A surface that sets charged and hydrogen-bonding side chains among exposed hydrophobic ones poses a chemical problem: a binder must cover the greasy parts while compensating any polar groups it takes out of water. The site on this DUF2513 domain-containing protein from Bacillota is such a surface, spanning helices, strands and loops.

Target sequence: MRLNPDCVRDTLLYLEEQLAINCKDNTFEFITLSQVTECMLIKYKNKYTEEDIWYTIYNLRQVHFIEGKFNDTGNHKMILCNIENITWNGHQFLETIRPNTIWEAVKNKAKQIGGISISGLSIISSSVIQGLASNPDFIQSIVDKMK

Starting minibinder, 94 residues: SPEIKARIAFLESRITSFENSLKDSLEFLDESDDDDKAYIIKSIRKDGYFQARFYTQFIEDLKNDDDTDDDDVEKLEALQARVDRSLAKLAKIQ

Co-folded model of the target and the binder:
């Protein structure tokens, strides 16, 4: 199963939106895997498969970008998987890939390397940001695109 | 309309996935330690009630679409009956 990097970014954006809503009025509720799956399938008009979404959640858990209770042992199925929050590292990664121009650059570099993992995307995104932050022309281009 | 029929087919596939996932979750519950059962029941119900509400709303939206014909309505009502059977299973969990 190959990781879909756009599914990774879109899943984190969805979780960020929904987890913030669930924290209102001092209530903390988990988001079920079914909620993520069904809402993502509809929102993105079947751009992603169920397997893309499940594999994304599995990998985000493995690198500790999300936290929750995951009952995926015993029979190799992701059942009763409940997402409780995005971790500090997950938020840092999302912030680096949120701008579309940076995200396109990250994906292009990942293709050149010939493999995609969340750890690889995170390393690449940090490198892209660090190189761009050292370039004054990048700052000006950000200001210009806001017009 | 071909668009409505495609949406119904998609919805049917999601309801089938829900039925299968619920079956697997109930087996997991039966095999679980008694100390874990309360949490597992809560999780199954939260997940299942979300899906039942989601699919019921999806069915109602399609039934109210101007492009939905009588054959489509009949199929949607059959899909609702399947959702209702899953709801009945959720209500019986011990």
């Amino acid at each position: 199963m190959r990781l879909n990097p756009d599914c990774v970014r879109d899943t984190l954006l969805y979780l960020e939106e929904q987890l913030a809503i669930n924290c209102k009025d001092n209530t903390f509720e988990f988001i079920t895997l079914s909620q993520v799956t069904e809402c993502m399938l509809i929102k993105y008009k079947n751009k992603y498969t169920e397997e893309d979404i499940w594999y994304t959640i599995y990998n985000l858990r493995q690198v500790h970008f999300i936290e929750g209770k995951f009952n995926d042992t015993g029979n190799h199925k992701m059942i009763l998987c409940n997402i409780e929050n995005i971790t500090w590292n997950g938020h840092q990664f999302l912030e680096t890939i949120r701008p579309n121009t940076i995200w396109e650059a990250v994906k292009n570099k990942a293709k050149q390397i010939g493999g995609i993992s969340i750890s690889g995307l995170s390393i690449i995104s940090s490198s892209v940001i660090q190189g761009l932050a050292s370039n004054p022309d990048f700052i000006q281009s950000i200001v210009d695109k806001m017009k | 309309s071909p668009e409505i029929k495609a949406r119904i087919a998609f919805l049917e596939s999601r309801i089938t996935s829900f039925e299968n996932s619920l079956k697997d979750s109930l087996e997991f519950l039966d095999e679980s330690d008694d100390d874990d059962k309360a949490y597992i029941i809560k999780s199954i119900r939260k997940d299942g009630y979300f899906q039942a509400r989601f699919y019921t709303q999806f069915i109602e939206d399609l039934k109210n679409d101007d492009d939905t014909d009588d054959d489509d309505v009949e199929k949607l009502e059959a899909l609702q009956a399947r959702v209702d059977r899953s709801l009945a299973k959720l209500a019986k969990i011990q």

All structures and binding effects here come from modeling, and none has been checked by experiment. Each variant is made from the parent sequence, meaning the best design so far, and compared with it. Changes carry forward only where stated.

Does K46R strengthen binding? Lys46, in the binder's second helix, forms a salt bridge with target Glu29, hydrogen-bonds to the Phe30 backbone, and rests against Phe30 and Thr32.

Prediction: No, binding stays about the same. Arginine loses the Thr32 contact but keeps the others, suggesting that either positive side chain serves here.

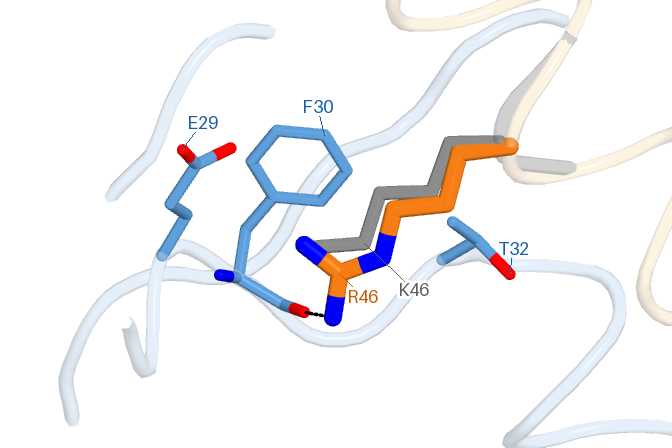
K46R, with the old side chain gray, the new one orange, and target Glu29, Phe30 and Thr32 blue. Only one of the repeated predictions is pictured each time, with dashes for its possible hydrogen bonds; the text counts only contacts that most of the models share.

Does R14E/Q51A make the binder stickier? Arg14, in the first helix, forms salt bridges with target Glu38 and Glu50 and touches Leu41. Gln51, in the second, hydrogen-bonds to target Ser34.

Prediction: No, far less sticky. No reliable bound arrangement emerges. A negative charge facing those glutamates is probably repelled, though the lost Ser34 bond may also matter.

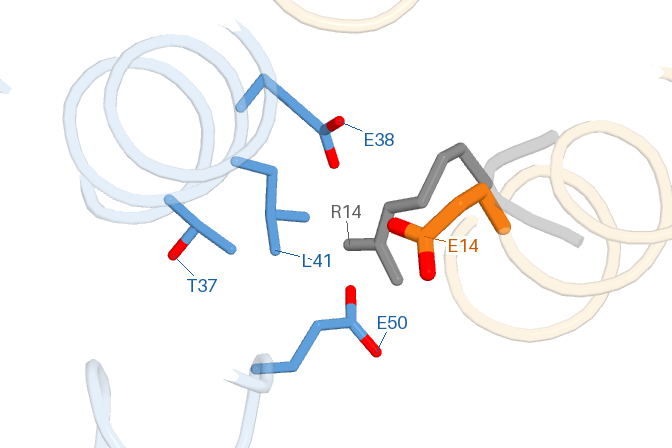
R14E beside target Thr37, Glu38, Leu41 and Glu50.

Does R14F alone, replacing the arginine that pairs with target Glu38 and Glu50, damage binding?

Prediction: It does; binding suffers greatly, and the binder's placement becomes uncertain. A phenyl ring cannot form salt bridges, which suggests that hydrophobic bulk is no substitute for positive charge here.

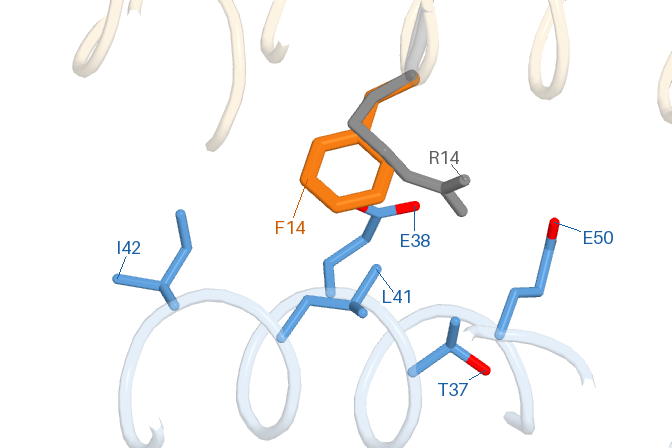
R14F overlaid on the parent's pose, with target Thr37, Glu38, Leu41, Ile42 and Glu50.

Which direction does binding move with S17T? Ser17, in the first helix, hydrogen-bonds to target Glu50.

Prediction: Nowhere; it stays roughly flat. Threonine only grazes Glu50, so the serine's hydrogen bond seems to contribute little.

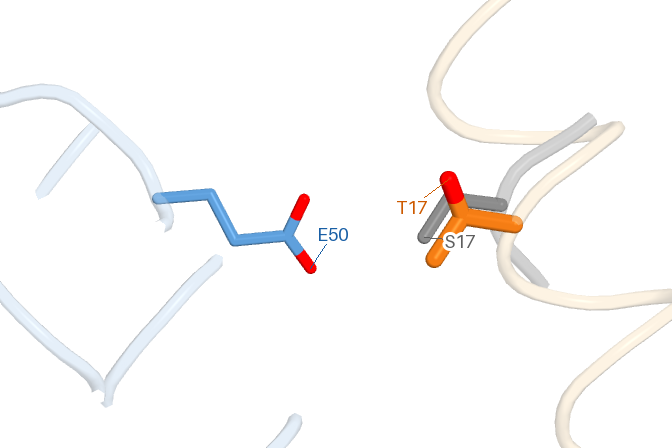
S17T beside target Glu50.

Does F10A/F50L strengthen binding? Phe10, in the first helix, lies against target Leu41 and Asn46, while Phe50, in the second, covers target Ser34 and Gln35.

Prediction: No, binding gets weaker. Ala10 makes no lasting contact, and Leu50 retains only Gln35. Binder Arg14, Ser17 and Phe28 also lose contacts with target Leu41, Glu50 and Leu80, respectively. Smaller side chains may loosen the fit, but neither change can be blamed alone.

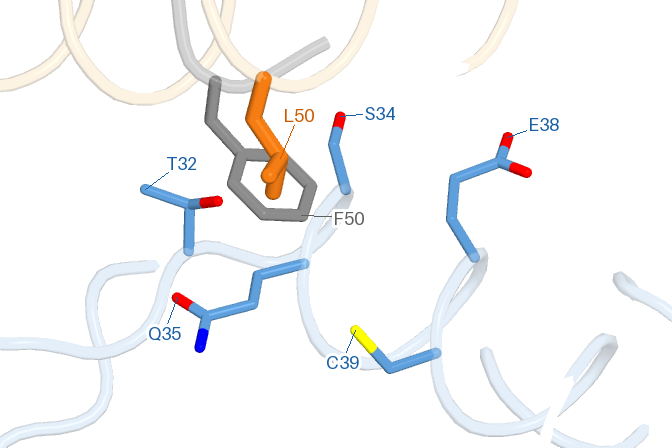
F50L with target Thr32, Ser34, Gln35, Glu38 and Cys39.

Does S43K make the binder stickier? Ser43, in the second helix, hydrogen-bonds to Asn82 on a target strand.

Prediction: No, much less sticky, with no dependable model of the complex. Lysine is probably too long for this spot, and its charge may be unwelcome near target Lys69.

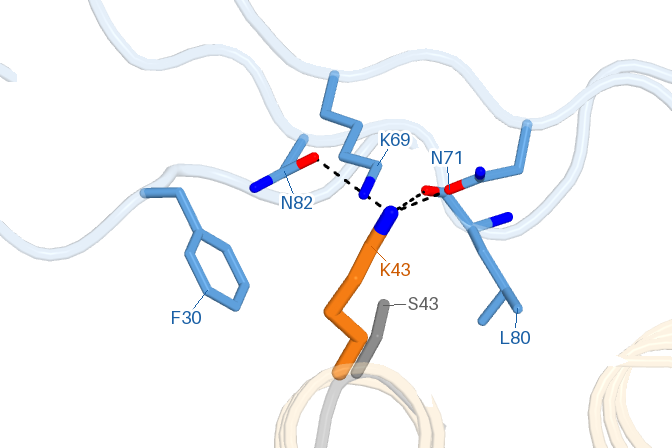
S43K with target Phe30, Lys69, Asn71, Leu80 and Asn82.

Does F10Y, adding a hydroxyl to the ring that touches target Leu41 and Asn46, damage binding?

Prediction: It doesn't; binding is stable. Tyrosine only brushes target Glu38, Leu41 and Asn46, so close packing at this position appears dispensable.

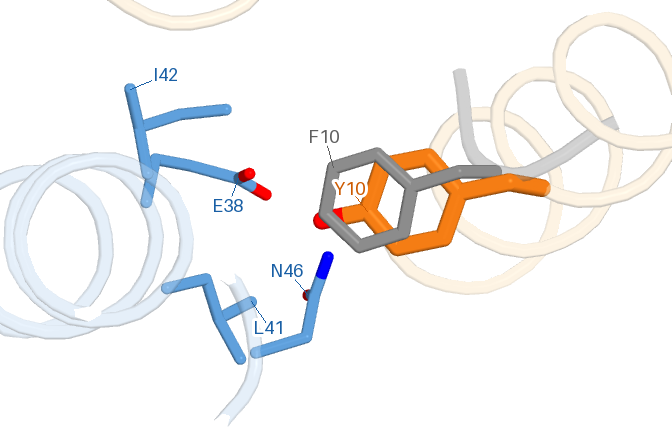
F10Y with target Glu38, Leu41, Ile42 and Asn46.

Which direction does binding move with S25D/F28D? In the first helix, Ser25 lightly touches target Ile79 and Leu80, and Phe28 sits against both and against target Asn71.

Prediction: Downward. The bound arrangement is uncertain. Carboxylates are costly to bury against hydrophobic side chains, a likely explanation, although the effects of the two changes cannot be separated.

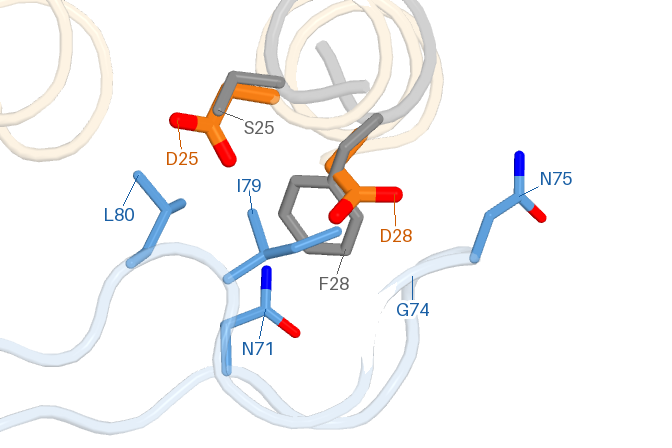
S25D/F28D with target Asn71, Gly74, Asn75, Ile79 and Leu80.

Does Y55F strengthen binding? Tyr55, in the second helix, leans on target Glu38 and hydrogen-bonds to it.

Prediction: Yes, it strengthens binding. Phenylalanine keeps the packing without the hydrogen bond. Perhaps the hydroxyl costs more to take out of water than its bond repays, since Glu38 already pairs with binder Arg14. Y55F joins the parent sequence.

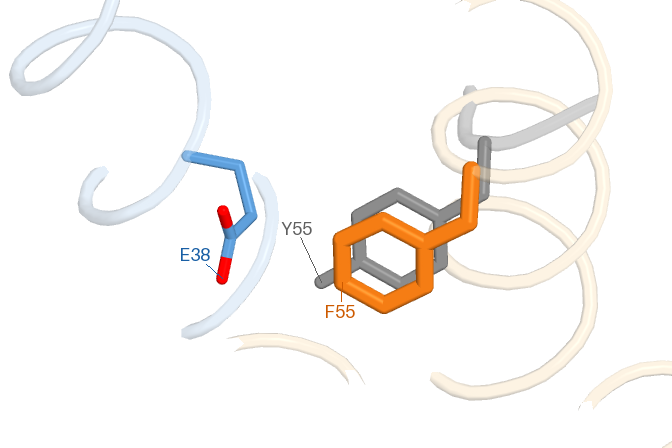
Y55F beside target Glu38.

Does S25I make the binder stickier? In the new parent sequence, Ser25 just reaches target Ile79.

Prediction: No, about equally sticky. Isoleucine settles against target Ile79 and Leu80, a reasonable hydrophobic match, but the added contact apparently buys little.

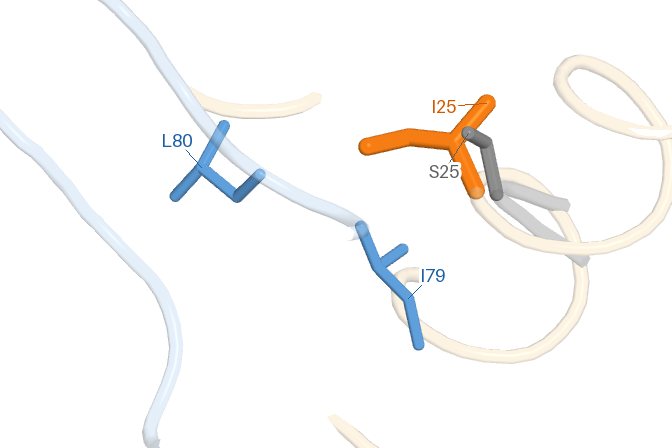
S25I beside target Ile79 and Leu80.

Does D47E damage binding? Asp47, in the second helix, hydrogen-bonds to target Thr32 and Ser34.

Prediction: It does; binding suffers badly. Glutamate touches both but bonds only to Ser34. Binder Gln51 loses its own Ser34 bond, and binder Asp24 and Phe55 lose their packing against target Ile79 and Glu38, respectively. Since the charge is unchanged, the extra length probably upsets a precise fit.

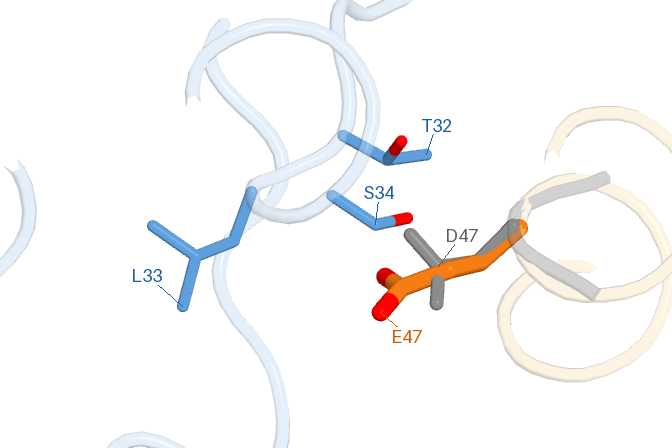
D47E with target Thr32, Leu33 and Ser34.

Which direction does binding move with S25V/F54L? Ser25 grazes target Ile79, and Phe54, in the second helix, rests on target Glu38 and Ile42.

Prediction: Upward. Val25 packs against Ile79 and Leu54 keeps the ring's partners, although binder Phe10 and Asp24 slip off target Leu41 and Ile79, respectively. Leucine may fit the target helix more comfortably, or valine may add useful packing; neither is tested alone. Both enter the parent sequence.

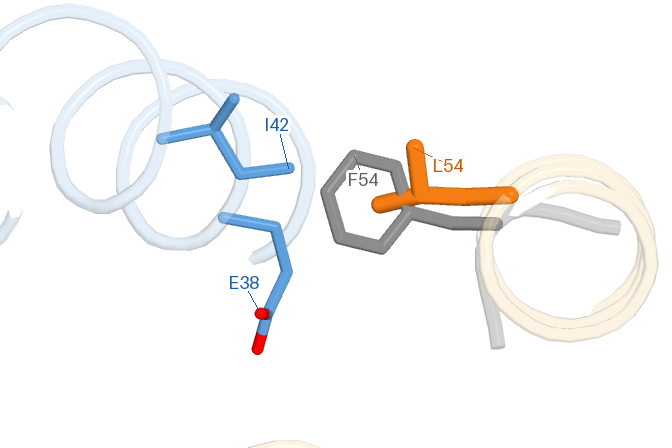
F54L beside target Glu38 and Ile42.

Does S43T, adding a methyl group to the serine that hydrogen-bonds to target Asn82, strengthen binding?

Prediction: No, binding gets weaker. Threonine keeps the bond and presses against target Phe30, Leu80 and Asn82. These extra contacts may reflect crowding in a tight space.

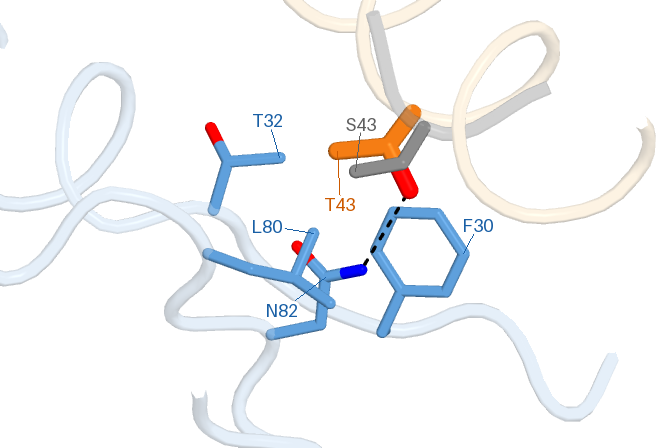
S43T with target Phe30, Thr32, Leu80 and Asn82.

Does F58L make the binder stickier? Phe58, in the second helix, touches target Ile42 in the starting design but has no consistent partner in the parent sequence.

Prediction: Yes, stickier. Leucine restores the Ile42 contact, plausibly because its shape nests better there. Farther away, binder Asp24 trades a salt bridge with target Lys77 for contact with His76, and binder Phe28 reaches target Thr73. F58L is carried forward.

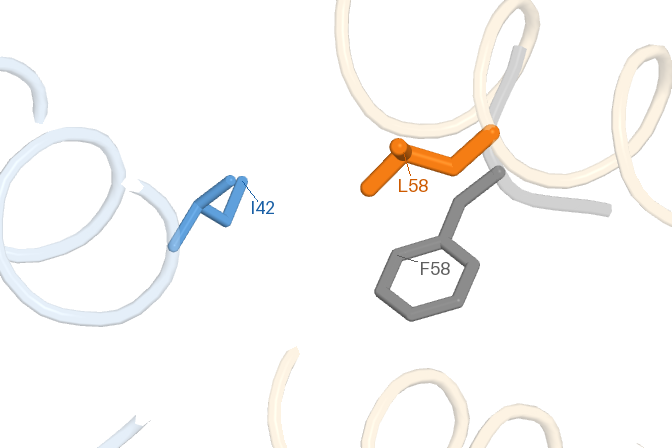
F58L beside target Ile42.

Does S43N damage binding? Ser43 now touches target Leu80 as well as bonding to Asn82.

Prediction: It does; binding suffers severely. Asparagine keeps both interactions, so the local contacts do not explain the loss. Binder Asp24 returns from target His76 to Lys77, and binder Phe28 leaves target Thr73, hinting that the larger side chain shifts the binder.

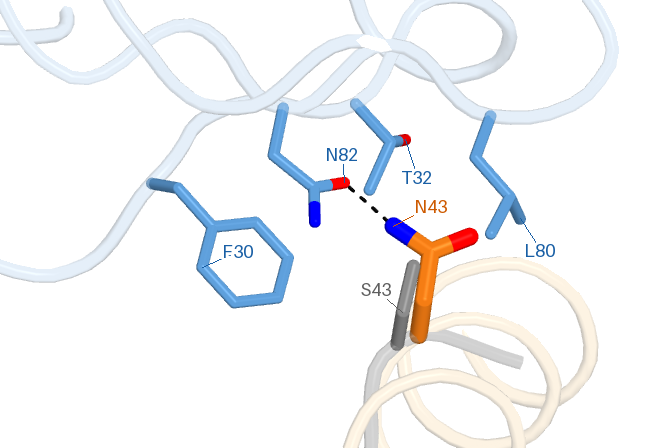
S43N with target Phe30, Thr32, Leu80 and Asn82.

Which direction does binding move with D47Q/L54V? Asp47 hydrogen-bonds to target Thr32 and Ser34, while Leu54 lies against target Glu38 and Ile42.

Prediction: Sharply downward. Gln47 touches the same partners without bonding to them, and Val54 scarcely reaches Ile42. Lost hydrogen bonds and lost packing could both contribute.

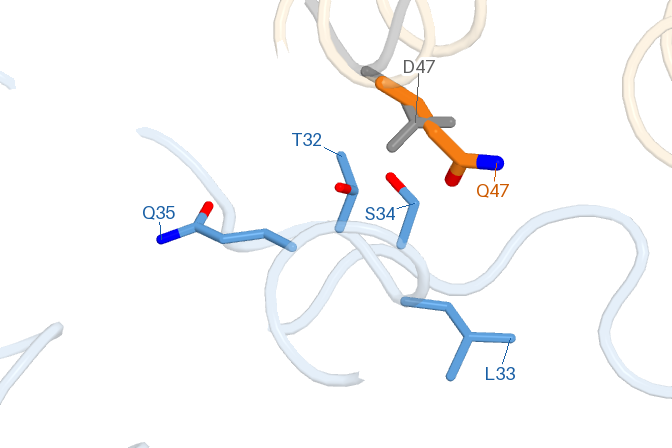
D47Q with target Thr32, Leu33, Ser34 and Gln35.

Does S17R strengthen binding? In the parent sequence, Ser17 makes only glancing contact with target Glu50.

Prediction: No, binding stays about the same. Arginine lies along Glu50 and forms a salt bridge, but the cost of immobilizing and dehydrating it may cancel the gain.

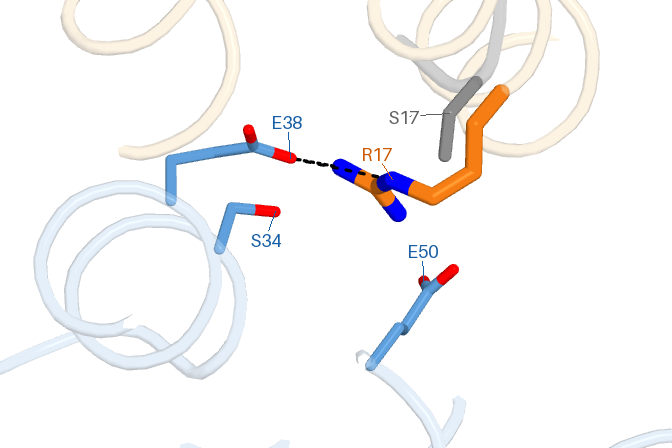
S17R with target Ser34, Glu38 and Glu50.

Does R14W/S43V make the binder stickier? Arg14 pairs with target Glu38 and Glu50 and touches Leu41; Ser43 meets target Leu80 and bonds to Asn82.

Prediction: No, far less sticky, and the binder cannot be placed reliably. Tryptophan removes the charge, while valine adds a branch and removes the hydroxyl. The earlier single changes at these positions suggest that both hurt.

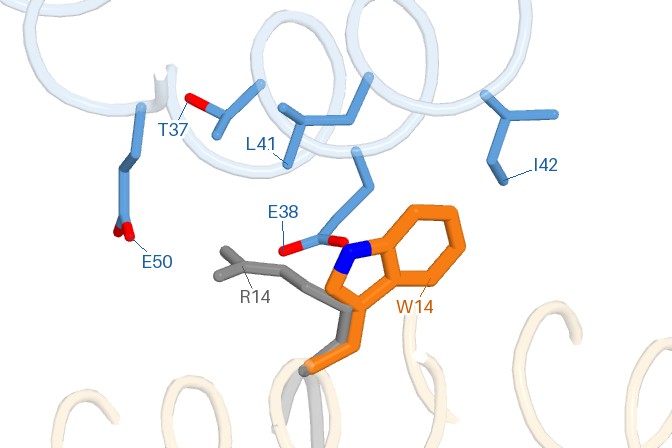
R14W overlaid on the parent's pose, with target Thr37, Glu38, Leu41, Ile42 and Glu50.

The best design overall carries S25V/F54L/Y55F/F58L. It is predicted to bind far better than the starting design, with a confidently modeled interface.

Final sequence: SPEIKARIAFLESRITSFENSLKDVLEFLDESDDDDKAYIIKSIRKDGYFQARLFTQLIEDLKNDDDTDDDDVEKLEALQARVDRSLAKLAKIQ

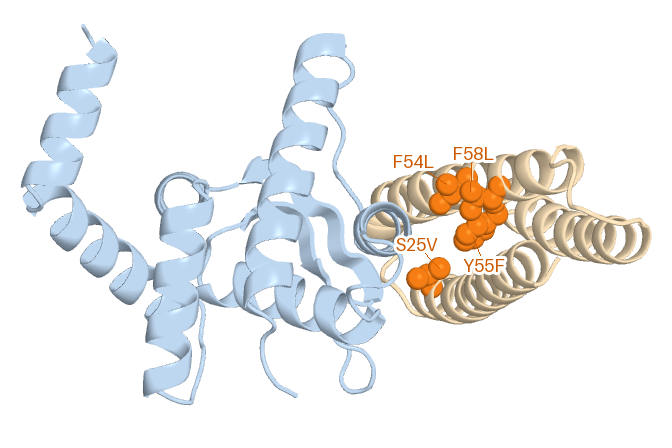
The final complex, with the target pale blue, the binder pale orange, and side chains that differ from the start as orange spheres.

The predictions favor a binder with closely fitted polar anchors. These are arginine at position 14 for target Glu38 and Glu50, a small serine at 43 for target Asn82, and a short aspartate at 47 for target Thr32 and Ser34. Either lysine or arginine suits position 46, opposite target Glu29.

Around those anchors, they favor hydrophobic packing: binder Leu54, Phe55 and Leu58 along the target helix bearing Glu38 and Ile42, and binder Val25 and Phe28 over the target's Ile79 and Leu80 patch. The evidence for Val25, Phe28 and Leu54 comes only from paired changes.

They argue against removing the positive charge at 14, enlarging 43, lengthening 47, making 25 and 28 both acidic, or shrinking 10 and 50 together. An added hydrogen bond or salt bridge does not by itself promise better predicted binding.